Side-chain swaps in a minibinder against S-adenosylmethionine decarboxylase

Our target was the S-adenosylmethionine decarboxylase proenzyme of Mucisphaera calidilacus, the precursor of an enzyme in polyamine synthesis. The site was a largely helical surface bordered by loops, with a mix of charged, polar and nonpolar side chains.

Target sequence: MADAHKHLIIRAETDNTPIDPEFVANWLSALVEKIDMKLLGILKPNPTVGYCDIAGNRGLTGVALIETSHIVIHAWDEPGPKGGKGLCQLDVYTCSDMDPQDVFDHFQVFQPTKISYKYLDRETDLIEIKI

Starting minibinder, 89 residues: GPNQDFNEEQRLELVYQGAESAYNTVEKKIKKKRLRVKRLVAVAIYNANLLLRKYRAKGNKKAVARVEVLRAKLLAAQAEVARLRAAQQ

The predicted pose of the binder on its target:
Amino acid sequence: MADAHKHLIIRAETDNTPIDPEFVANWLSALVEKIDMKLLGILKPNPTVGYCDIAGNRGLTGVALIETSHIVIHAWDEPGPKGGKGLCQLDVYTCSDMDPQDVFDHFQVFQPTKISYKYLDRETDLIEIKI
Amino acid sequence: GPNQDFNEEQRLELVYQGAESAYNTVEKKIKKKRLRVKRLVAVAIYNANLLLRKYRAKGNKKAVARVEVLRAKLLAAQAEVARLRAAQQ
């Protein structure tokens, strides 16, 4: 049984919002190892990333399936409600302790200009941990 | 668009910083004997190679030299990880 259940949730307005699925797949693979997790081989390809060219909702979704965990990123390279910036939503769920700073550092390549997060201990409830 | 070269240089610098951060992370993990870093180092090398192609095409010799140093460090780290993993078997 896993000893920890941690969930880092990030919403960021970004100046370098990703649009290339190959870059994001590589980015996810690197992050998985940066936080000491292991990709689960049953998903192929893993990570899996797709770009949806839908008018008014253009962006990408990337998924990394990890041993008893996951990372999901959504990125929209269209202006948000305030115009002019892309938007990234990131979920990092792990079955072990991670250092949230590793995620924030890795995220800098997208150049966040406004960032909000929640870091949750989900072992027994939904308890927010202040970082 | 009209500022594409300006934007691209900024994007390339962010890619460099990510590869440099990956190198620093790999070195820290080696010290802790956490050797499952194959993808982390490989992605950084892939990005360093991308940067070399871009900067060479632009004729930016200073940037090429800077990335060559980082790439050499990444390759050395990759080899050290491989050596240490082989020694653990």

Every structure and binding outcome here was computed, and none was measured.

At the start, the binder's first helix reached the target through R11, L14, S21 and K29, and the following loop through R34 and R36. On its second helix, the backbone of K38, R39 and L40 hydrogen-bonded to target E33, while V43 and Y46 made contact further along. Each mutant was compared with the incumbent, the best design up to that point. Residues belong to the binder unless marked as the target's.

1. The model said R11->G + K29->R + R34->I greatly weakened the interface. R11 had hydrogen-bonded to target N16, and both K29 and R34 had formed salt bridges with target D36. The mutant could not be placed reliably. Glycine and isoleucine lack the polar side chains those bonds need, a plausible cause, but no swap was tested alone.

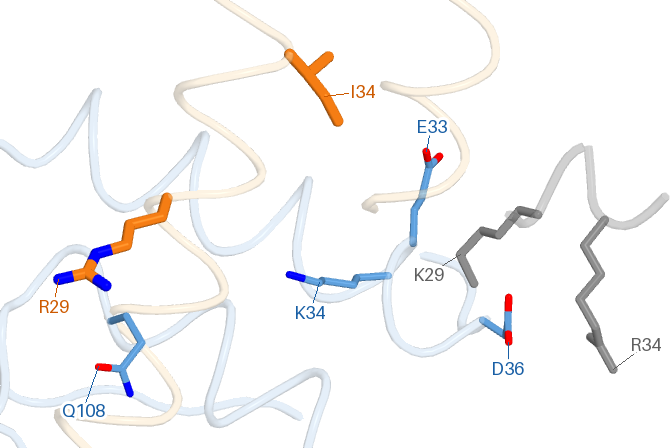
K29->R + R34->I laid onto the incumbent's pose by target E33, K34, D36 and Q108, with old side chains gray, new ones orange and target residues blue. The close-ups each come from a single predicted structure, whose polar contacts are dashed; the text follows the consensus of the predictions, so the two can differ.

2. With L14->G + R39->E + L40->Y, the binder was predicted to hold the target far less firmly. L14 had rested on target N16, V109 and Q111, R39 on target S29, E33 and L39, and L40 on target A30. No trustworthy pose emerged. Lost nonpolar surface, a negative charge beside target E33 and a bulky ring could each have contributed.

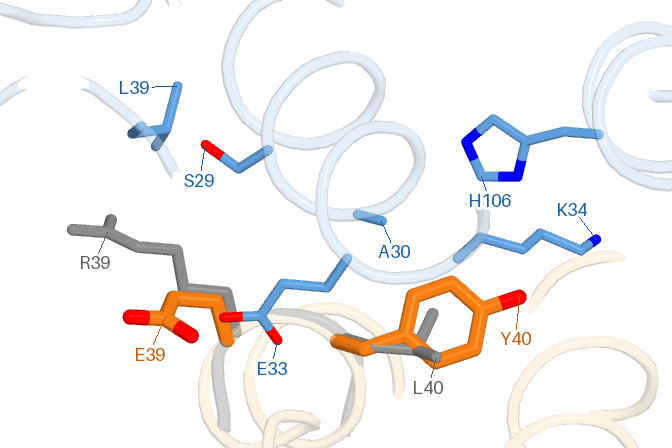
R39->E + L40->Y overlaid on the incumbent's pose, near target S29, A30, E33 and L39.

3. If the binder took on S21->D + R39->Q, its engagement was expected to stay about the same. In a shifted pose, D21 turned a hydrogen bond with target K34 into a salt bridge, but sat near target D102 and D105, whose like charges may have offset the gain. Q39 kept the backbone bond to target E33. The incumbent stayed.

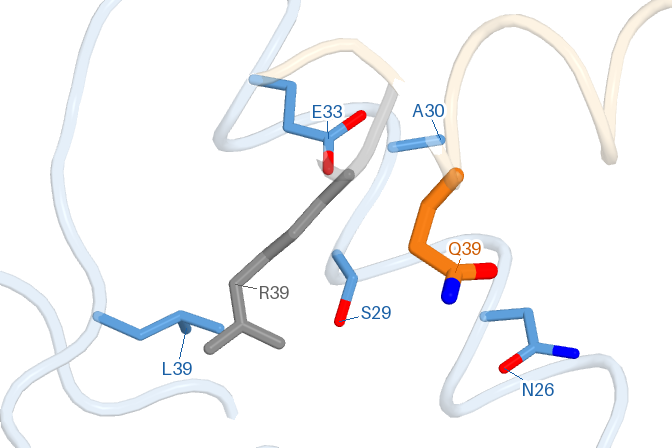
R39->Q with target N26, S29, A30, E33 and L39.

4. Once Q4->G + D5->E + R39->K were made, the computed interaction was strengthened, and this mutant became the incumbent. Positions 4 and 5, in the opening loop, had no lasting target contact before or after. Like the arginine, K39 lay against target S29, E33 and L39 and kept its backbone bond. The contacts did not explain the gain.

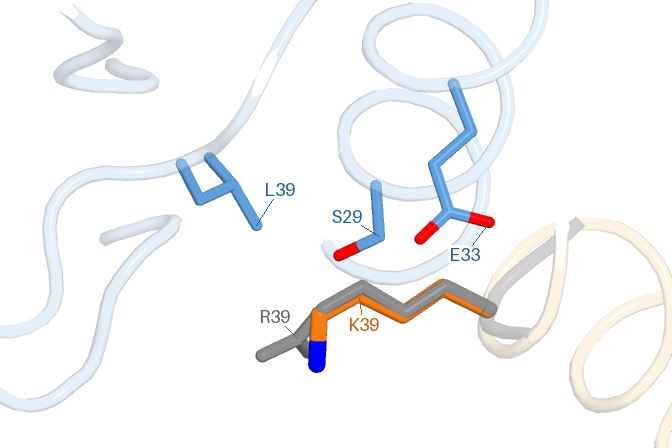
R39->K beside target S29, E33 and L39.

5. For predicted binding, V15->I + L40->D was very harmful. V15, on the first helix, had only grazed target F23 and V109, whereas L40 had sat on target A30 with its backbone bonded to target E33. The model found no dependable pose. An aspartate there would probably sacrifice packing and repel the glutamate, though I15 could have shared the blame.

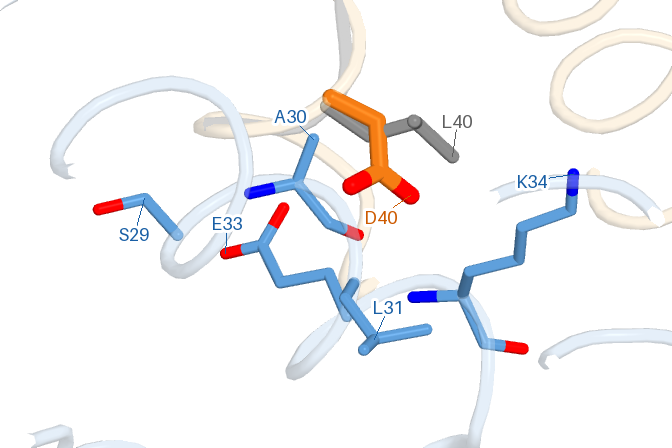
L40->D superimposed on the incumbent's pose, by target A30, E33 and K34.

6. For R11->V + L14->V, the model's call was worse binding. V11 gave up the hydrogen bond to target N16 and lay on target Q111 and T113, while V14 left the leucine's partners for target Q108. The binder shifted, K29 lost hold of target K34, and new contacts from P2 evidently did not compensate. Perhaps the valines were too short to maintain the old arrangement.

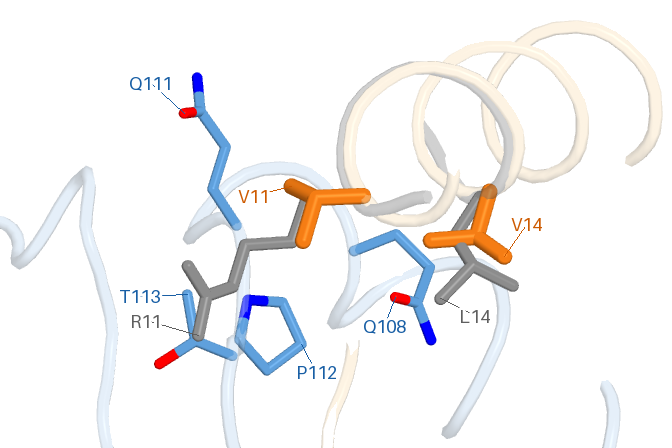
R11->V + L14->V near target Q108, Q111 and T113, with the old binder laid onto the new pose.

7. The model said K31->P + I45->L severely weakened the interface, leaving the pose uncertain. Neither original residue had steadily touched the target. Proline cannot donate a helical backbone hydrogen bond, so it may have distorted the first helix close to K29.

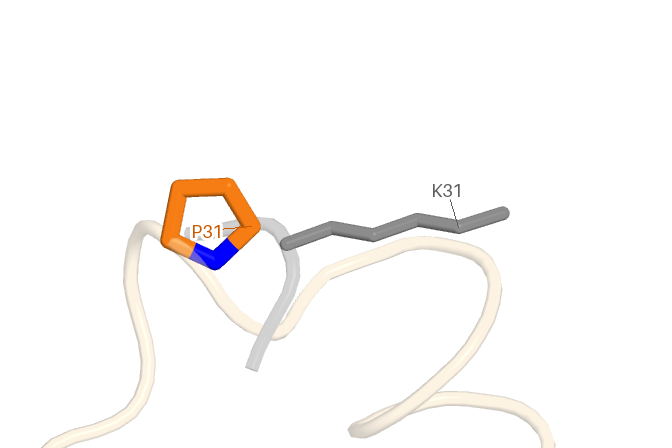
K31->P overlaid on the incumbent's pose, with no target residue close enough to draw.

8. With L14->F + L40->F + Y46->H, the modelled binder held the target far less firmly. The pose moved, F14 traded the leucine's partners for target Q108, and H46 lost the hydrogen bond to target E22. F40 actually spread further than leucine, over target A30, E33 and K34, so broader contact at one position did not guarantee a better design.

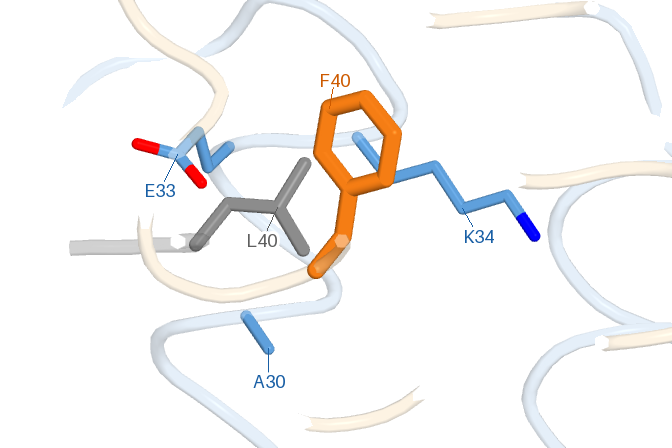
L40->F against target A30, E33 and K34.

9. If the binder took on K38->R + V43->Y, its engagement was predicted to be enhanced, and this mutant became the incumbent. R38 simply kept the backbone bond to target E33. Valine had reached only target N26 and A30, but tyrosine also covered target F23, W27 and H106. Nearby, Y46 exchanged its hydrogen bond for packing against target E22 and F23. A ring settling among aromatic neighbours seemed the likelier source of the gain, although the swaps came together.

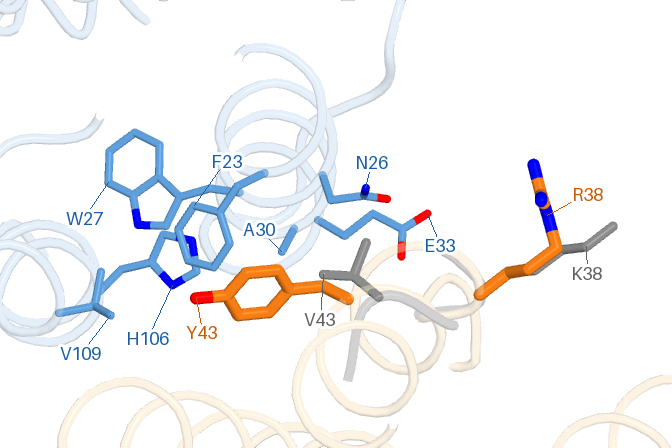
K38->R + V43->Y with target F23, N26, W27, A30, E33 and H106.

10. Once N3->E + N47->S were made, the predicted interaction remained much like the incumbent's, and neither swap was kept. Loop position 3 still had no stable partner, and position 47 only brushed target F23 with either side chain.

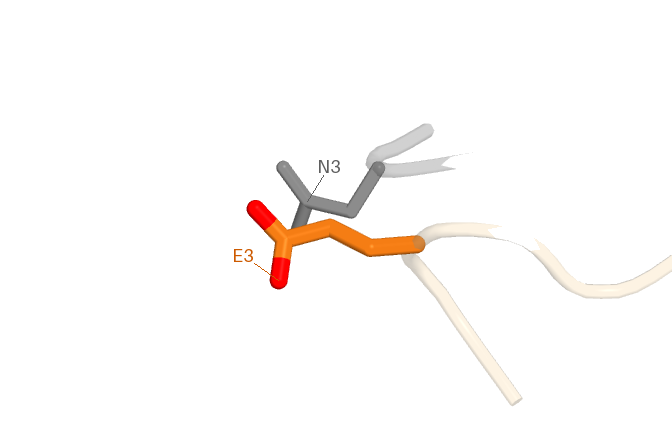
N3->E, with no target residue within drawing range.

11. For computed binding, L14->I + K39->T + Y43->Q was very harmful. In a shifted pose, I14 left target V109 and Q111 for target Q108, and Q43 retained only target N26. T39 added a hydrogen bond to target E33, which apparently could not make up for the lost packing.

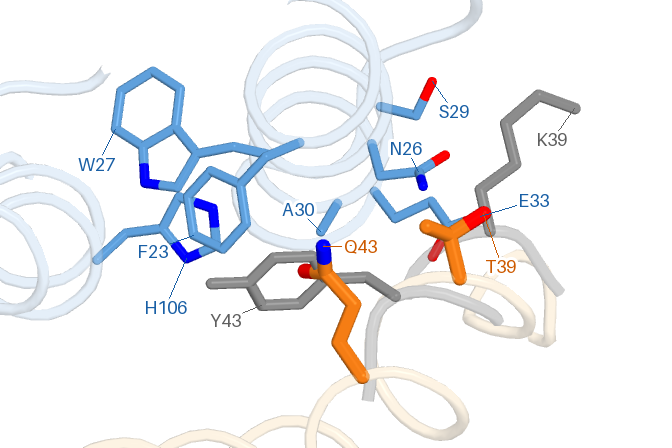
K39->T + Y43->Q among target F23, N26, W27, S29, E33 and H106.

12. For F6->Y + L50->A, the model's call was much worse binding. Neither position steadily touched the target in either form. Elsewhere, L14 lost target V109, and R36 lost a hydrogen bond to the backbone of target M37. L50, on the second helix, may have supported the binder's own fold, but the contacts left so large a drop unexplained.

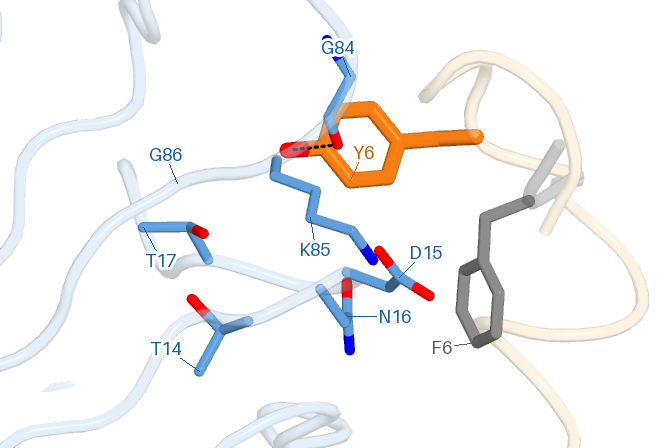
F6->Y with target D15, N16, T17 and K85.

13. The model said N3->E + A42->M + N47->S left the interface about as strong as before. Positions 3 and 42 remained without a steady partner, and S47 skimmed target F23 as asparagine had. L40 gained packing against target E33 and K34 to no clear benefit, so the incumbent stayed.

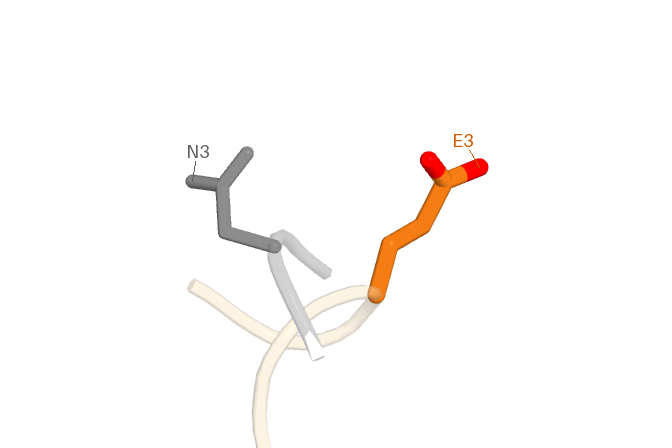
N3->E with the old binder laid onto the new pose and no target residue near enough to show.

14. With Q10->E + L14->N + K33->G, the binder was expected to hold the target much less firmly. N14 kept target Q111 but lost target V109, a nonpolar partner probably better suited to leucine. E10 came only into glancing contact with target Q111. Position 33 had no steady partner either way, though glycine may have loosened its loop.

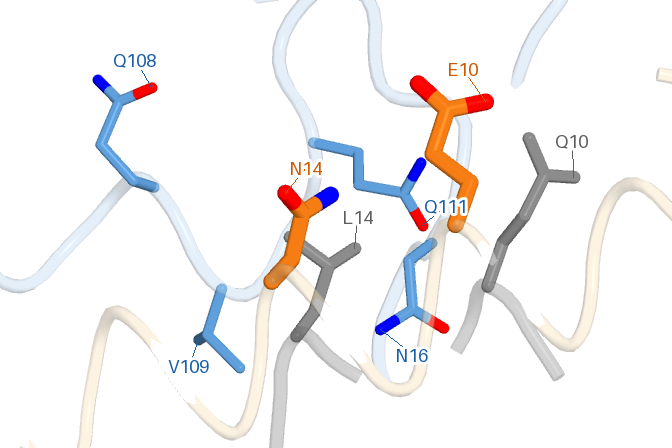
Q10->E + L14->N near target N16, Q108, V109 and Q111.

15. If the binder took on R34->H + L40->T + Y46->F, its engagement was predicted to be badly impaired. H34 lost the salt bridge to target D36, although R36 picked one up. T40 gained a hydrogen bond to target E33 but no longer rested on target A30. F46 kept the tyrosine's packing partners, making the other two swaps the likelier causes.

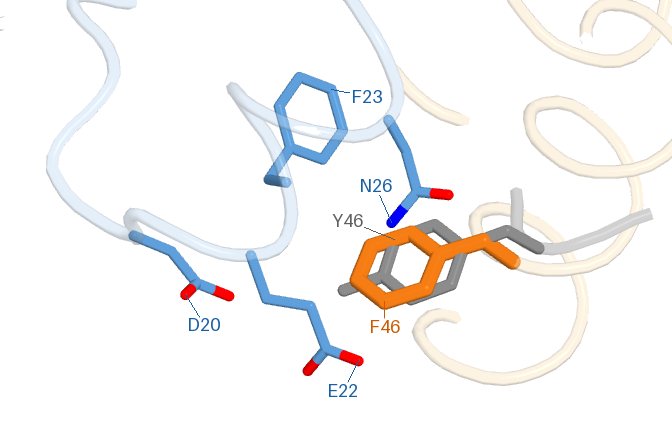
Y46->F beside target D20, E22, F23 and N26.

16. Once N3->E + Y43->V + L75->K were made, the modelled interaction was sharply undermined. Returning to valine surrendered target F23, W27 and H106, and Y46 fell back from packing to its hydrogen bond with target E22. Positions 3 and 75 had no lasting target contact, though a new charge in the third helix might have disturbed the fold.

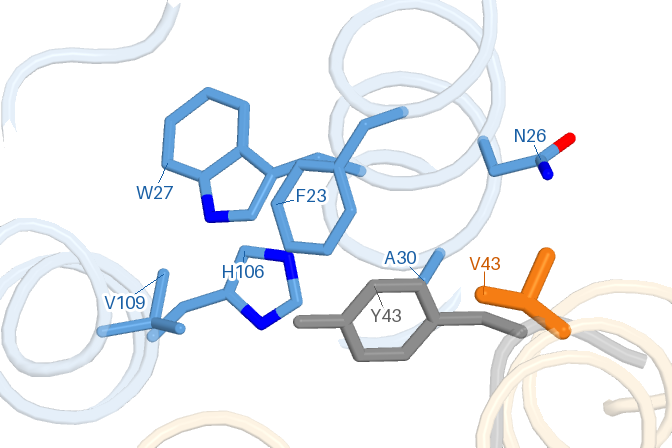
Y43->V facing target F23, N26, W27, A30 and H106.

17. For predicted binding, E5->D + Y43->V was very harmful. Position 5 stayed off the interface, while V43 again reached only target N26 and A30, and Y46 again lost its packing. The same loss with different companion swaps, and with R38 present both times, argued strongly that the tyrosine mattered.

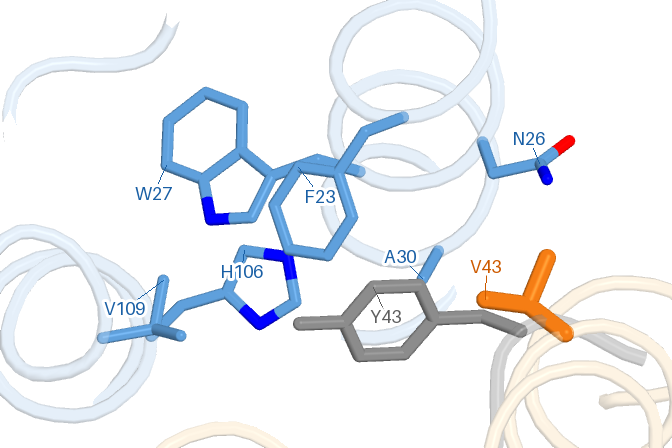
Y43->V with target F23, W27, A30, H106 and V109.

18. For K29->R + R38->Y + L40->N, the model's call was far worse binding, with no credible pose. K29 had bonded to the backbone of target K34 and paired with target D36, while R38 and L40 had held target E33 through their backbone. Polar asparagine may have been a poor substitute for leucine against target A30, but the swaps could not be separated.

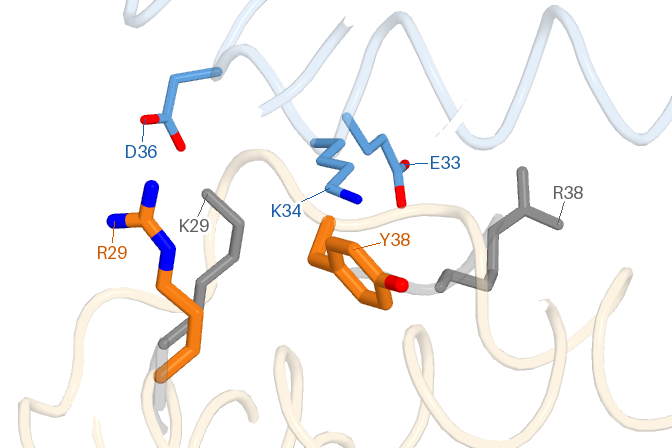
K29->R + R38->Y laid onto the incumbent's pose, by target E33, K34 and D36.

19. The model said E5->R + R34->N + L50->A weakened the interface. The pose shifted, R5 just grazed target D77, and N34 replaced the salt bridge to target D36 with a hydrogen bond. The lost charge pairing may have mattered. So might L50->A, which made no steady target contact but had also appeared in the poorly performing mutant 12.

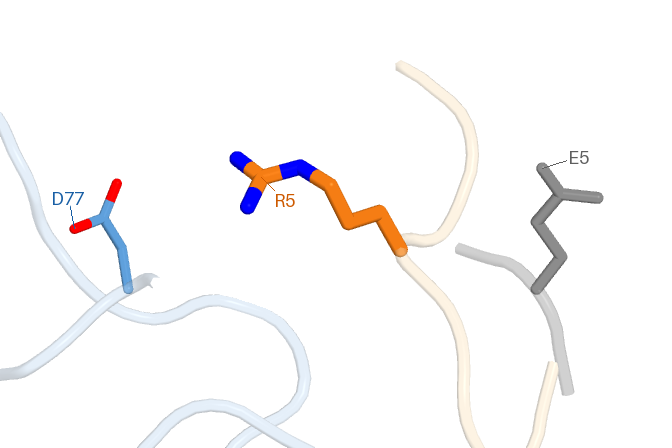
E5->R near target D77, with the old binder laid onto the new pose.

The best design overall was mutant 9, which carried Q4->G + D5->E + K38->R + R39->K + V43->Y. It had a confidently modelled interface and was predicted to bind far better than the start.

Final sequence: GPNGEFNEEQRLELVYQGAESAYNTVEKKIKKKRLRVRKLVAYAIYNANLLLRKYRAKGNKKAVARVEVLRAKLLAAQAEVARLRAAQQ

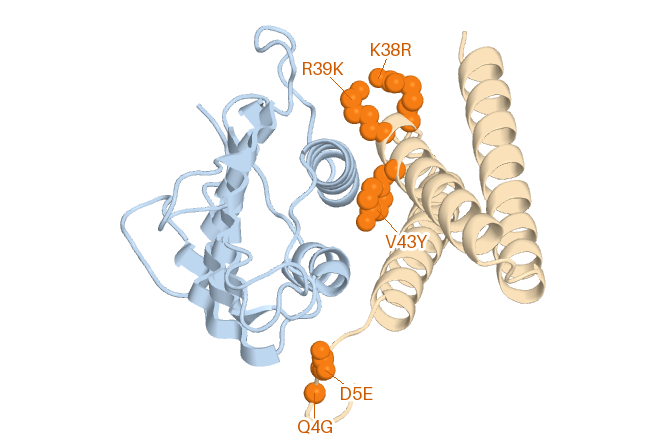
The whole final complex, with the target pale blue, the binder pale orange and side chains that differ from the start as orange spheres.

So what did this target want? Most clearly, the predictions favored a large aromatic side chain at binder position 43, where tyrosine met target F23, W27 and H106, with a second ring at 46 lying on target E22, F23 and N26. They also favored keeping the backbone of positions 38 to 40 bonded to target E33, with some freedom at 39 among lysine, arginine and glutamine. Leucine was preferred at 40, against target A30, and at 14, against target V109 and Q111. Every mutant that replaced either fared worse, though always alongside other swaps. Around this packing, the favored design paired positive side chains at 29 and 34 with target D36, and used R11 and R36 to hydrogen-bond to the target's loops.

The predictions argued against valine or glutamine at 43, acidic residues beside target E33, loss of the charge at 34 and proline in the first helix. They also suggested caution in trimming nonpolar residues such as L50, even where these made no steady contact with the target.